Scientist: How does a binder grip a surface where hydrophobic side chains sit among acidic and basic ones? The target is a gammaproteobacterial HTH lysR-type domain-containing protein, and the binder is a nanobody.

Target: MFLHGIEIKILTTKKQLEFLKLIVRDLETIDFRTLSIFVTTCRLMSLTRCADEMSLPKSTVSKAISKLEEHLQTRLLERSTRSIQMTEAGQVILGRAHKS

Starting nanobody: QVQLVESGGGSVQAGGSLRLSCAASGSTSRLRVLGWFRQAPGKEREGVAALFKRGGLTYYADSVKGRFTVSLDNAKNTVYLQMNSLKPEDTALYYCAAARYWHFNLLAEKYYDYWGQGTQVTVSA

Here is the predicted structure of the unmutated complex.
Amino acid sequence: MFLHGIEIKILTTKKQLEFLKLIVRDLETIDFRTLSIFVTTCRLMSLTRCADEMSLPKSTVSKAISKLEEHLQTRLLERSTRSIQMTEAGQVILGRAHKS
Amino acid sequence: QVQLVESGGGSVQAGGSLRLSCAASGSTSRLRVLGWFRQAPGKEREGVAALFKRGGLTYYADSVKGRFTVSLDNAKNTVYLQMNSLKPEDTALYYCAAARYWHFNLLAEKYYDYWGQGTQVTVSA
């Protein structure tokens, strides 16, 4: 069961827990800059504010998040025209990124 | 783009078996999830089975667990649905679908990026 303060109903199945273990392991092979961009974006809940704080183009922030999502084979953020939200996988990765 | 072509549908009596195939072609290198959905007359389309290529993880609707098996032949880019112990309530148009990303609920159709045209399965009493 994943315990970063979030109860995810689908974590009651063995197969879904196996996937979460796989994505956490992949986190160890991604560069720290990409992880930093993801963590900062989640703290600010805004790609634009992340880009401003880190003095990066917004496109660089977006590409880094996409790179992480492609590496992990799952979406970490869901975006609408007005906001972003972390996915369940995004919350897992955020918790693990603090430990690295 | 990606094209998905289903085959293997047909008519069978209750208790029988069928194997559906779905051949994927085109830009398939980023397809990571393959799923089967079905739509019975007058009902909403529902997820039946899915396979996440990494780790070979499989997922099934409760109504088909133990009777249906999803599998993948990577060399042929073909996903299969082996359907055993068929019941009249399994009668439906069956669709193959593919997604670029894993999600916690792989039986929800909103997560799938590409869809086949469907193949009819009819199970008579």

Colleague: It must cover the greasy parts while giving buried polar groups partners. Every structure and binding effect here is computed, not measured. Numbering runs sequentially along each chain, without an antibody scheme. Each step modifies the running best and is compared with it.

Scientist: In CDR3, H103 grazes target R75, while F104 meets target L20, E88 and A89 and hydrogen-bonds through its backbone to Q16. What does H103G/F104L do to the interaction?

Colleague: It is predicted to loosen, so the starting design stays. No reliable pose emerges, and neither replacement can be blamed alone.

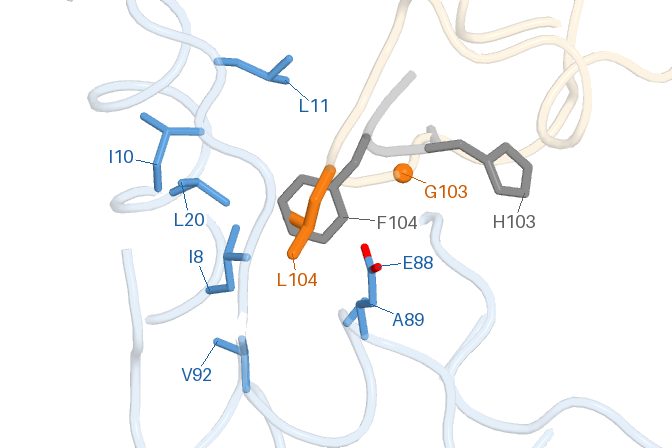
H103G/F104L near target L20, E88 and A89, with old side chains gray, new ones orange and target residues blue. Only one of the repeated predictions is pictured each time, with dashes for its possible hydrogen bonds; the text goes by what most predictions agree on, which may be fewer bonds.

Scientist: Binder W102 rests on target F19, its backbone hydrogen-bonded to Q73 and T74. What happens to affinity with W102G/F104L?

Colleague: Predicted affinity rises, and both replacements carry forward. G102 pairs backbone to backbone with target Q73 and R75, L104 nestles against target Q16, F19, L20 and E88, and binder Y59 gains a hydrogen bond to target K15's backbone. Glycine's flexibility may ease the pairing, though its contribution isn't isolated.

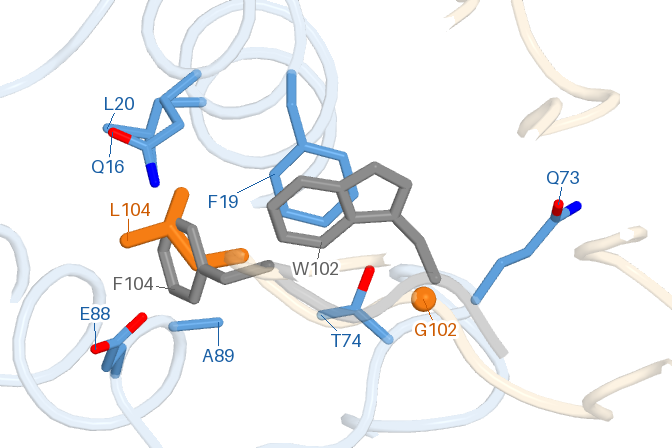
W102G/F104L near target F19, L20 and Q73.

Scientist: In CDR2, R54 salt-bridges target D26 and hydrogen-bonds to the backbone of target L22, which binder G55 brushes. Which way does binding move with R54K/G55R?

Colleague: Downward, in the prediction. K54 keeps the bridge but loses the hydrogen bond, and L104 leaves target F19. R55 touches target L22 but approaches R25, possibly bringing charge repulsion.

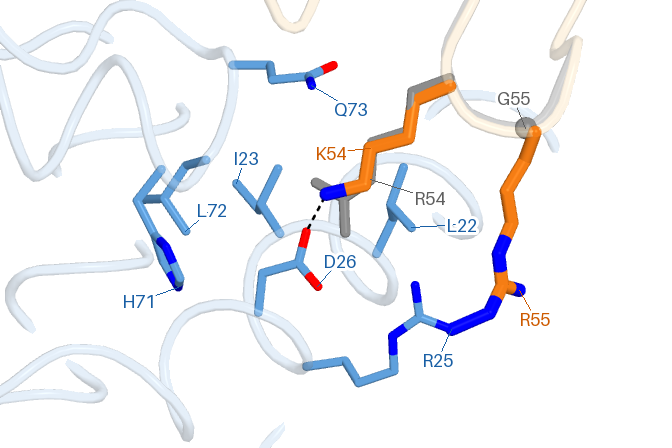
R54K/G55R near target L22, R25 and D26.

Scientist: Suppose G102E goes in, where glycine pairs with target Q73 and R75. What happens?

Colleague: Modelled binding decreases sharply, with no dependable pose. A side chain may hinder that close backbone approach.

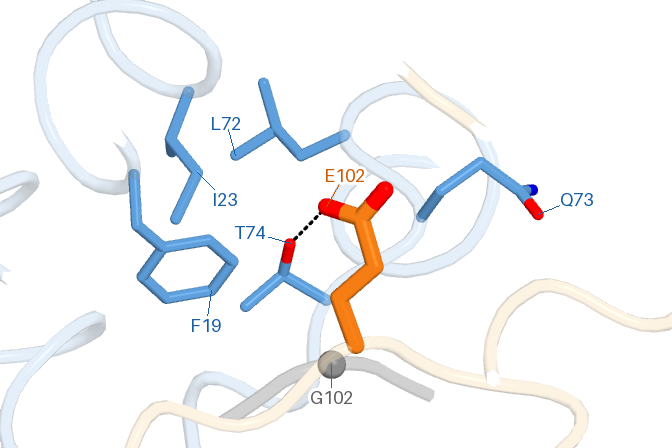
G102E near target F19, Q73 and T74.

Scientist: CDR3's Y101 lies against target E69, E70, T74 and R75, hydrogen-bonding to E70, while R54 bridges to target D26. What does R54Y/Y101R do?

Colleague: It greatly loosens the predicted interaction. The placement is uncertain, so losing either the bridge or the tyrosine's contacts could be responsible.

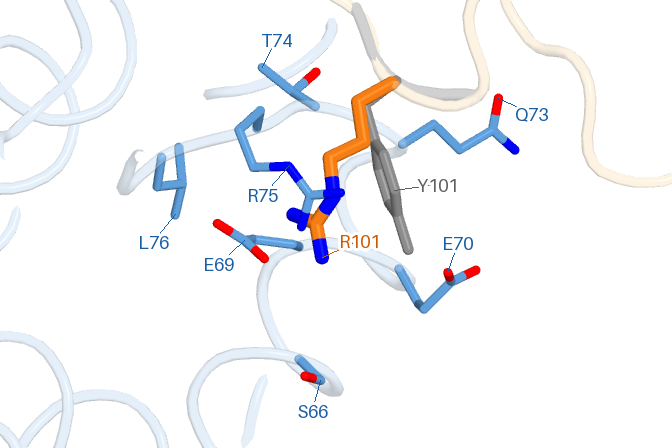
Y101R overlaid on the earlier design's pose, near target E70 and R75.

Scientist: Binder H103 now leans on target R75 and hydrogen-bonds to E78. How does affinity respond to H103Y?

Colleague: Computed affinity rises, making this the running best. Tyrosine keeps both contacts and adds packing against target E78 and T87. Its longer reach probably covers more surface while still satisfying the carboxylate.

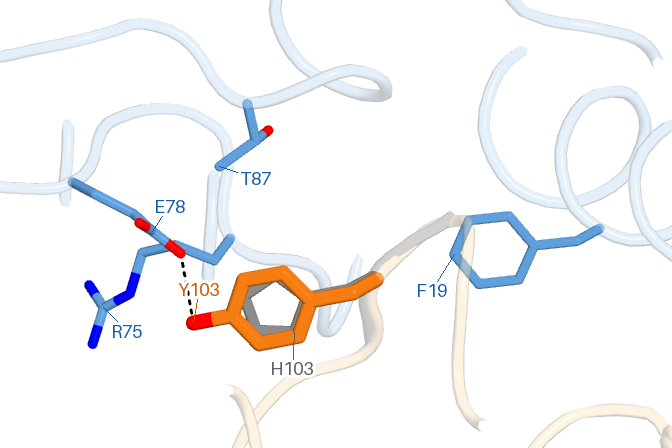
H103Y near target R75, E78 and T87.

Scientist: Which direction does G102R take binding, at the glycine paired with target Q73 and R75?

Colleague: Steeply downward, by prediction, without a trustworthy pose. Both charges fare badly here, suggesting a problem of space or backbone shape.

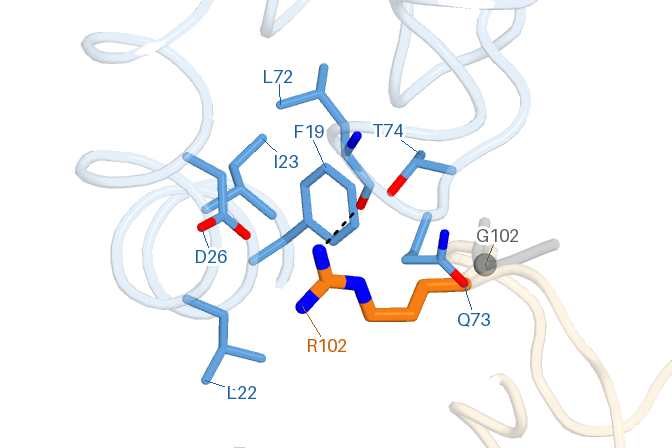
G102R near target F19, L72 and Q73.

Scientist: CDR1's R32 salt-bridges target E70 and touches Q73; Y103 engages target R75, E78 and T87. What follows from R32G/Y103F?

Colleague: Predicted binding decreases. G32 has no lasting contact, and F103 only skims target F19. New salt bridges, from binder R100 to target E70 and binder K110 to target E78, apparently cannot compensate.

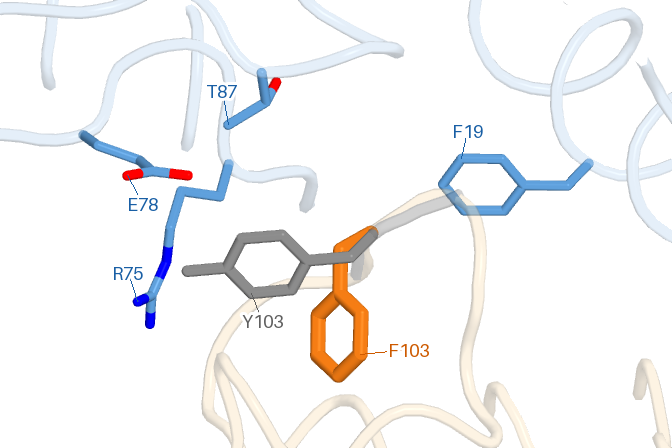
Y103F near target F19, R75 and E78.

Scientist: CDR2's T58 hardly reaches target K15, and Y101 hydrogen-bonds to target E70. What does T58I/Y101I do to the interaction?

Colleague: The modelled interaction loosens greatly. I58 remains peripheral, while I101 touches target E69, Q73, T74 and R75 but loses E70, plausibly a costly loss.

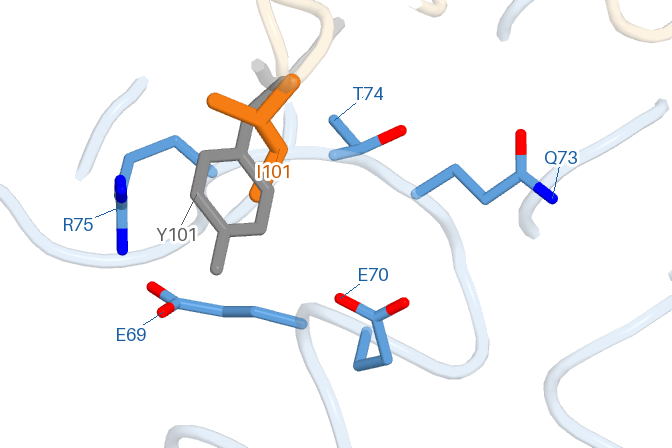
Y101I near target E69, E70 and R75.

Scientist: From those same contacts, what happens to affinity with T58I/Y101N?

Colleague: Expected affinity falls a long way, and no pose is convincing. Asparagine can hydrogen-bond, but may be too short to stand in for tyrosine.

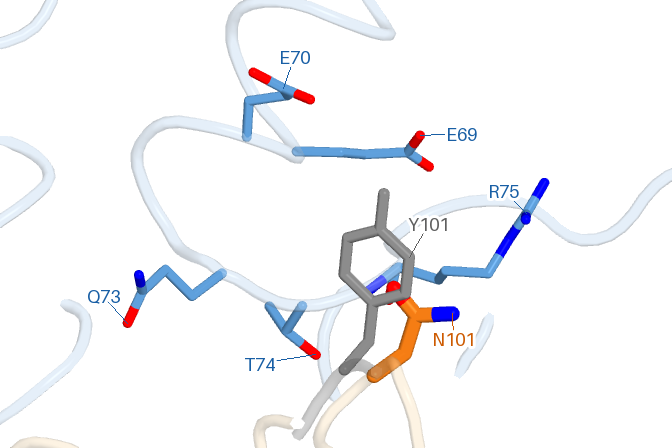
Y101N near target E70, T74 and R75.

Scientist: CDR2's Y59 touches target K15 and bonds to its backbone, while Y101 holds target E70. Where does binding go with Y59W/Y101K?

Colleague: Far downward, as computed. Without a credible pose, contacts cannot explain it, though Y101 is again removed.

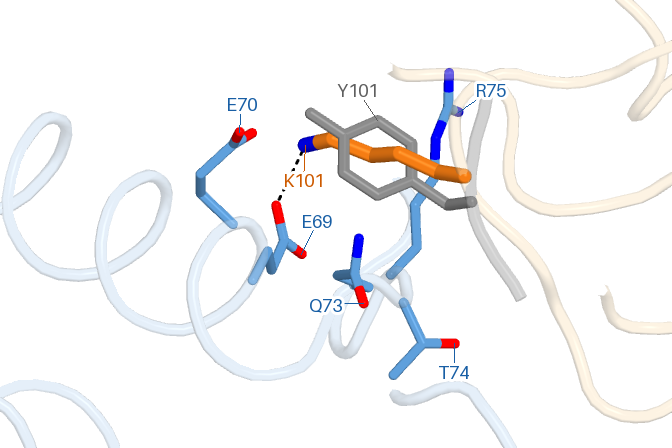
Y101K near target E69, E70 and R75.

Scientist: Binder L57 sits against target E18 and F19, and Y59 against target K15. What if L57I/Y59F goes in?

Colleague: Predicted binding increases greatly, and both join the running best. I57 keeps the same partners; F59 loses the hydrogen bond but meets target K15 and Q16. Binder F52 gains target Q73, while R54 loses packing against target D26 but keeps its bridge. Better nonpolar fit may help, though these modest shifts don't fully explain the gain or separate the replacements.

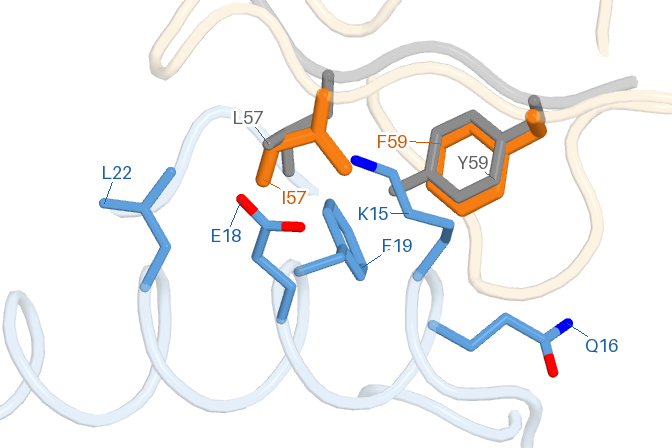
L57I/Y59F near target K15, Q16, E18 and F19.

Scientist: R54 contacts target L22 and D26, and Y101 still bonds to target E70. What does R54L/Y101K do?

Colleague: It loosens the computed interaction severely, leaving no reliable pose. Leucine cannot form the salt bridge and lysine lacks the ring; either might matter.

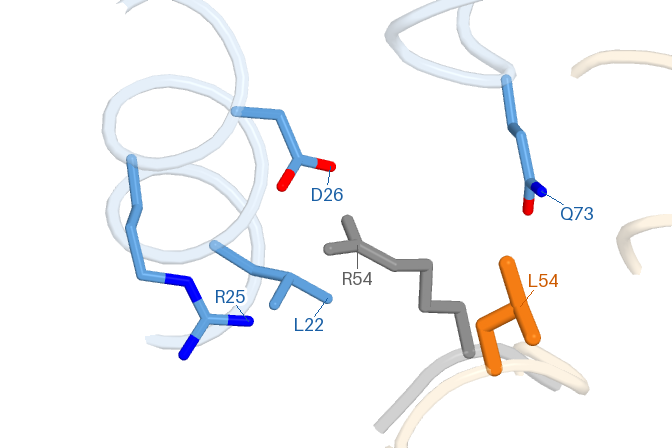
R54L overlaid on the earlier design's pose, near target L22 and D26.

Scientist: G102 pairs with the target backbone, and Y103 covers target R75, E78 and T87. What happens to affinity with G102P/Y103K?

Colleague: Predicted affinity falls steeply, with the placement unresolved. Proline has no backbone NH to donate and lysine gives up aromatic packing, so both could contribute.

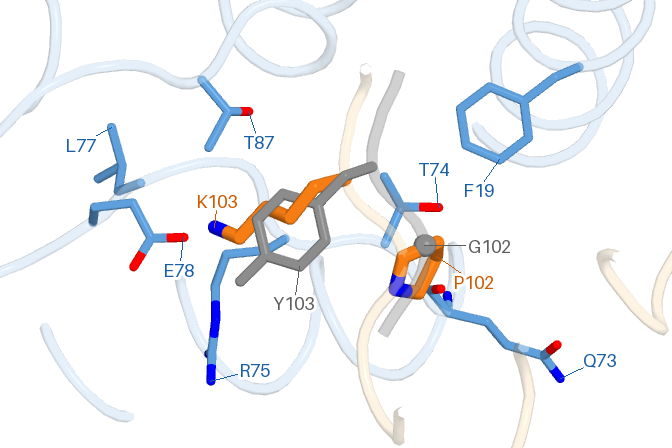
G102P/Y103K overlaid on the earlier design's pose, near target Q73, R75 and E78.

Scientist: R32 bridges to target E70, and F59 lies on target K15 and Q16. Which way does R32W/F59H move binding?

Colleague: Strongly downward, in the prediction. W32 touches target Q73 but forms no bridge, and H59 only grazes the phenylalanine's partners. Two separate footholds seem to weaken together.

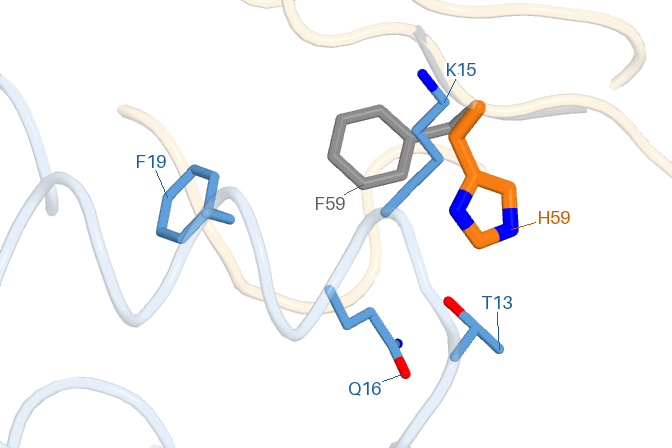
F59H near target K15 and Q16.

Scientist: Take F59H/L104K, changing that same ring and the leucine against target Q16, F19, L20 and E88. What happens?

Colleague: Modelled binding decreases greatly, and no clear pose results. More polar side chains may suit these packing sites poorly, even with target E88 near the lysine.

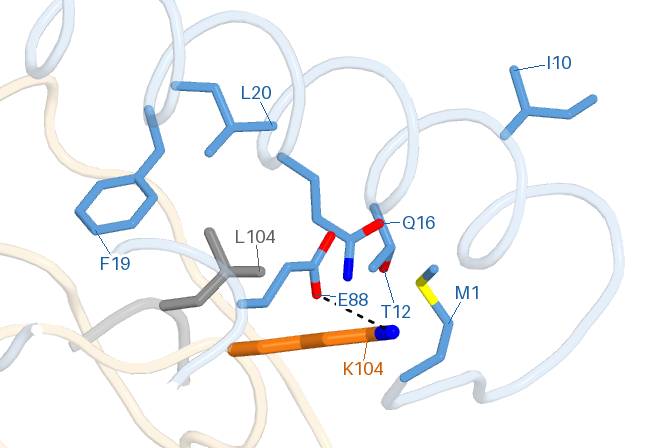
L104K near target F19, L20 and E88.

Scientist: With G102 paired to target Q73 and R75, and Y103 bonded to target E78, what does reverting through G102W/Y103H do?

Colleague: The predicted interaction becomes much looser. W102 touches target F19 and bonds to Q73 and T74, but loses the R75 pairing. H103 retains only target R75, and binder F52, F59 and Y101 shift contacts. Tryptophan's bulk can evidently fit, but perhaps alters how the loop sits.

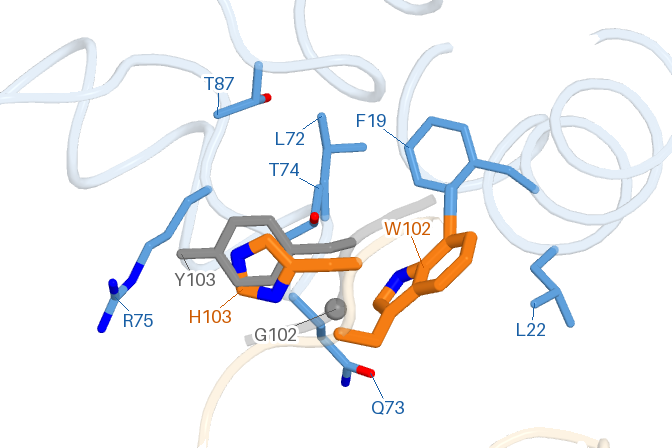
G102W/Y103H near target F19, Q73 and R75.

Scientist: Y101 spans target E69, E70, T74 and R75. How does affinity respond to Y101Q alone?

Colleague: Computed affinity falls sharply. Glutamine bonds to target T74's backbone and touches R75, but loses E69 and E70. This single replacement suggests that tyrosine's broad ring and hydroxyl matter, consistent with the paired replacements here.

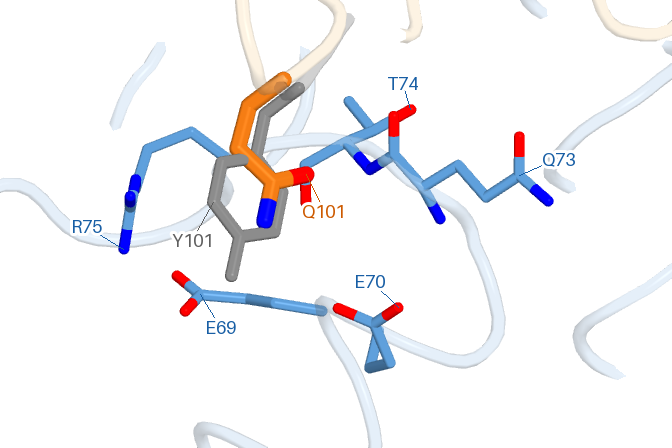
Y101Q near target E70, T74 and R75.

Scientist: CDR1's R30 also salt-bridges target E70, while T58 brushes target K15. What happens with R30F/T58R?

Colleague: Predicted binding stays about level, and the running best is unchanged. F30 has no persistent contact and R58 remains marginal. Perhaps binder R32 and Y101 already satisfy target E70.

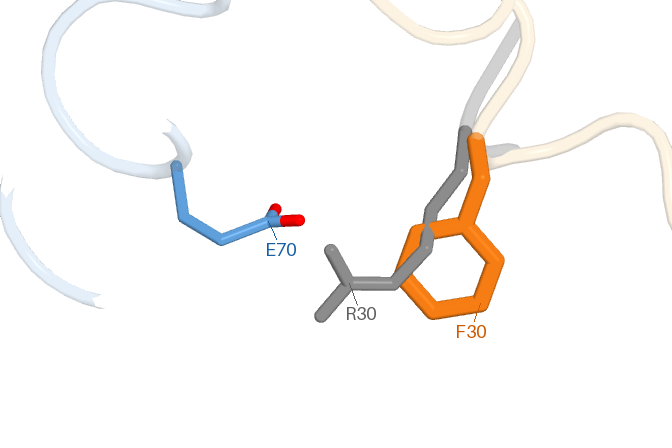
R30F near target E70.

Scientist: Which design is best overall?

Colleague: The one carrying L57I/Y59F/W102G/H103Y/F104L, predicted to bind far better than the start, with a confidently modelled interface.

Final nanobody: QVQLVESGGGSVQAGGSLRLSCAASGSTSRLRVLGWFRQAPGKEREGVAALFKRGGITFYADSVKGRFTVSLDNAKNTVYLQMNSLKPEDTALYYCAAARYGYLNLLAEKYYDYWGQGTQVTVSA

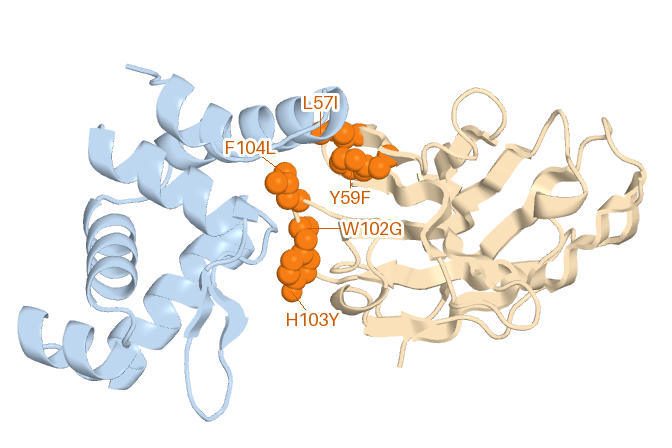
The final complex, with the target pale blue, the binder pale orange and side chains differing from the start as orange spheres.

Scientist: So what does this target want from a binder?

Colleague: The predictions favor a CDR3 lying close along the target's Q73 to R75 loop. Glycine at binder position 102 allows backbone pairing, flanked by tyrosines at 101 and 103 that pack broadly and hydrogen-bond to target E70 and E78. Leucine at 104 covers target F19 and L20.

They also favor nonpolar F52, I57 and F59 along the target helix bearing K15 and F19, with binder arginines 32 and 54 meeting target E70 and D26. R30 looks dispensable. The predictions argue against adding a side chain at 102 or removing the ring at 101. Less certainly, since the replacements come in pairs, they disfavor polar residues at 59 and 104 and the loss of R32 or R54.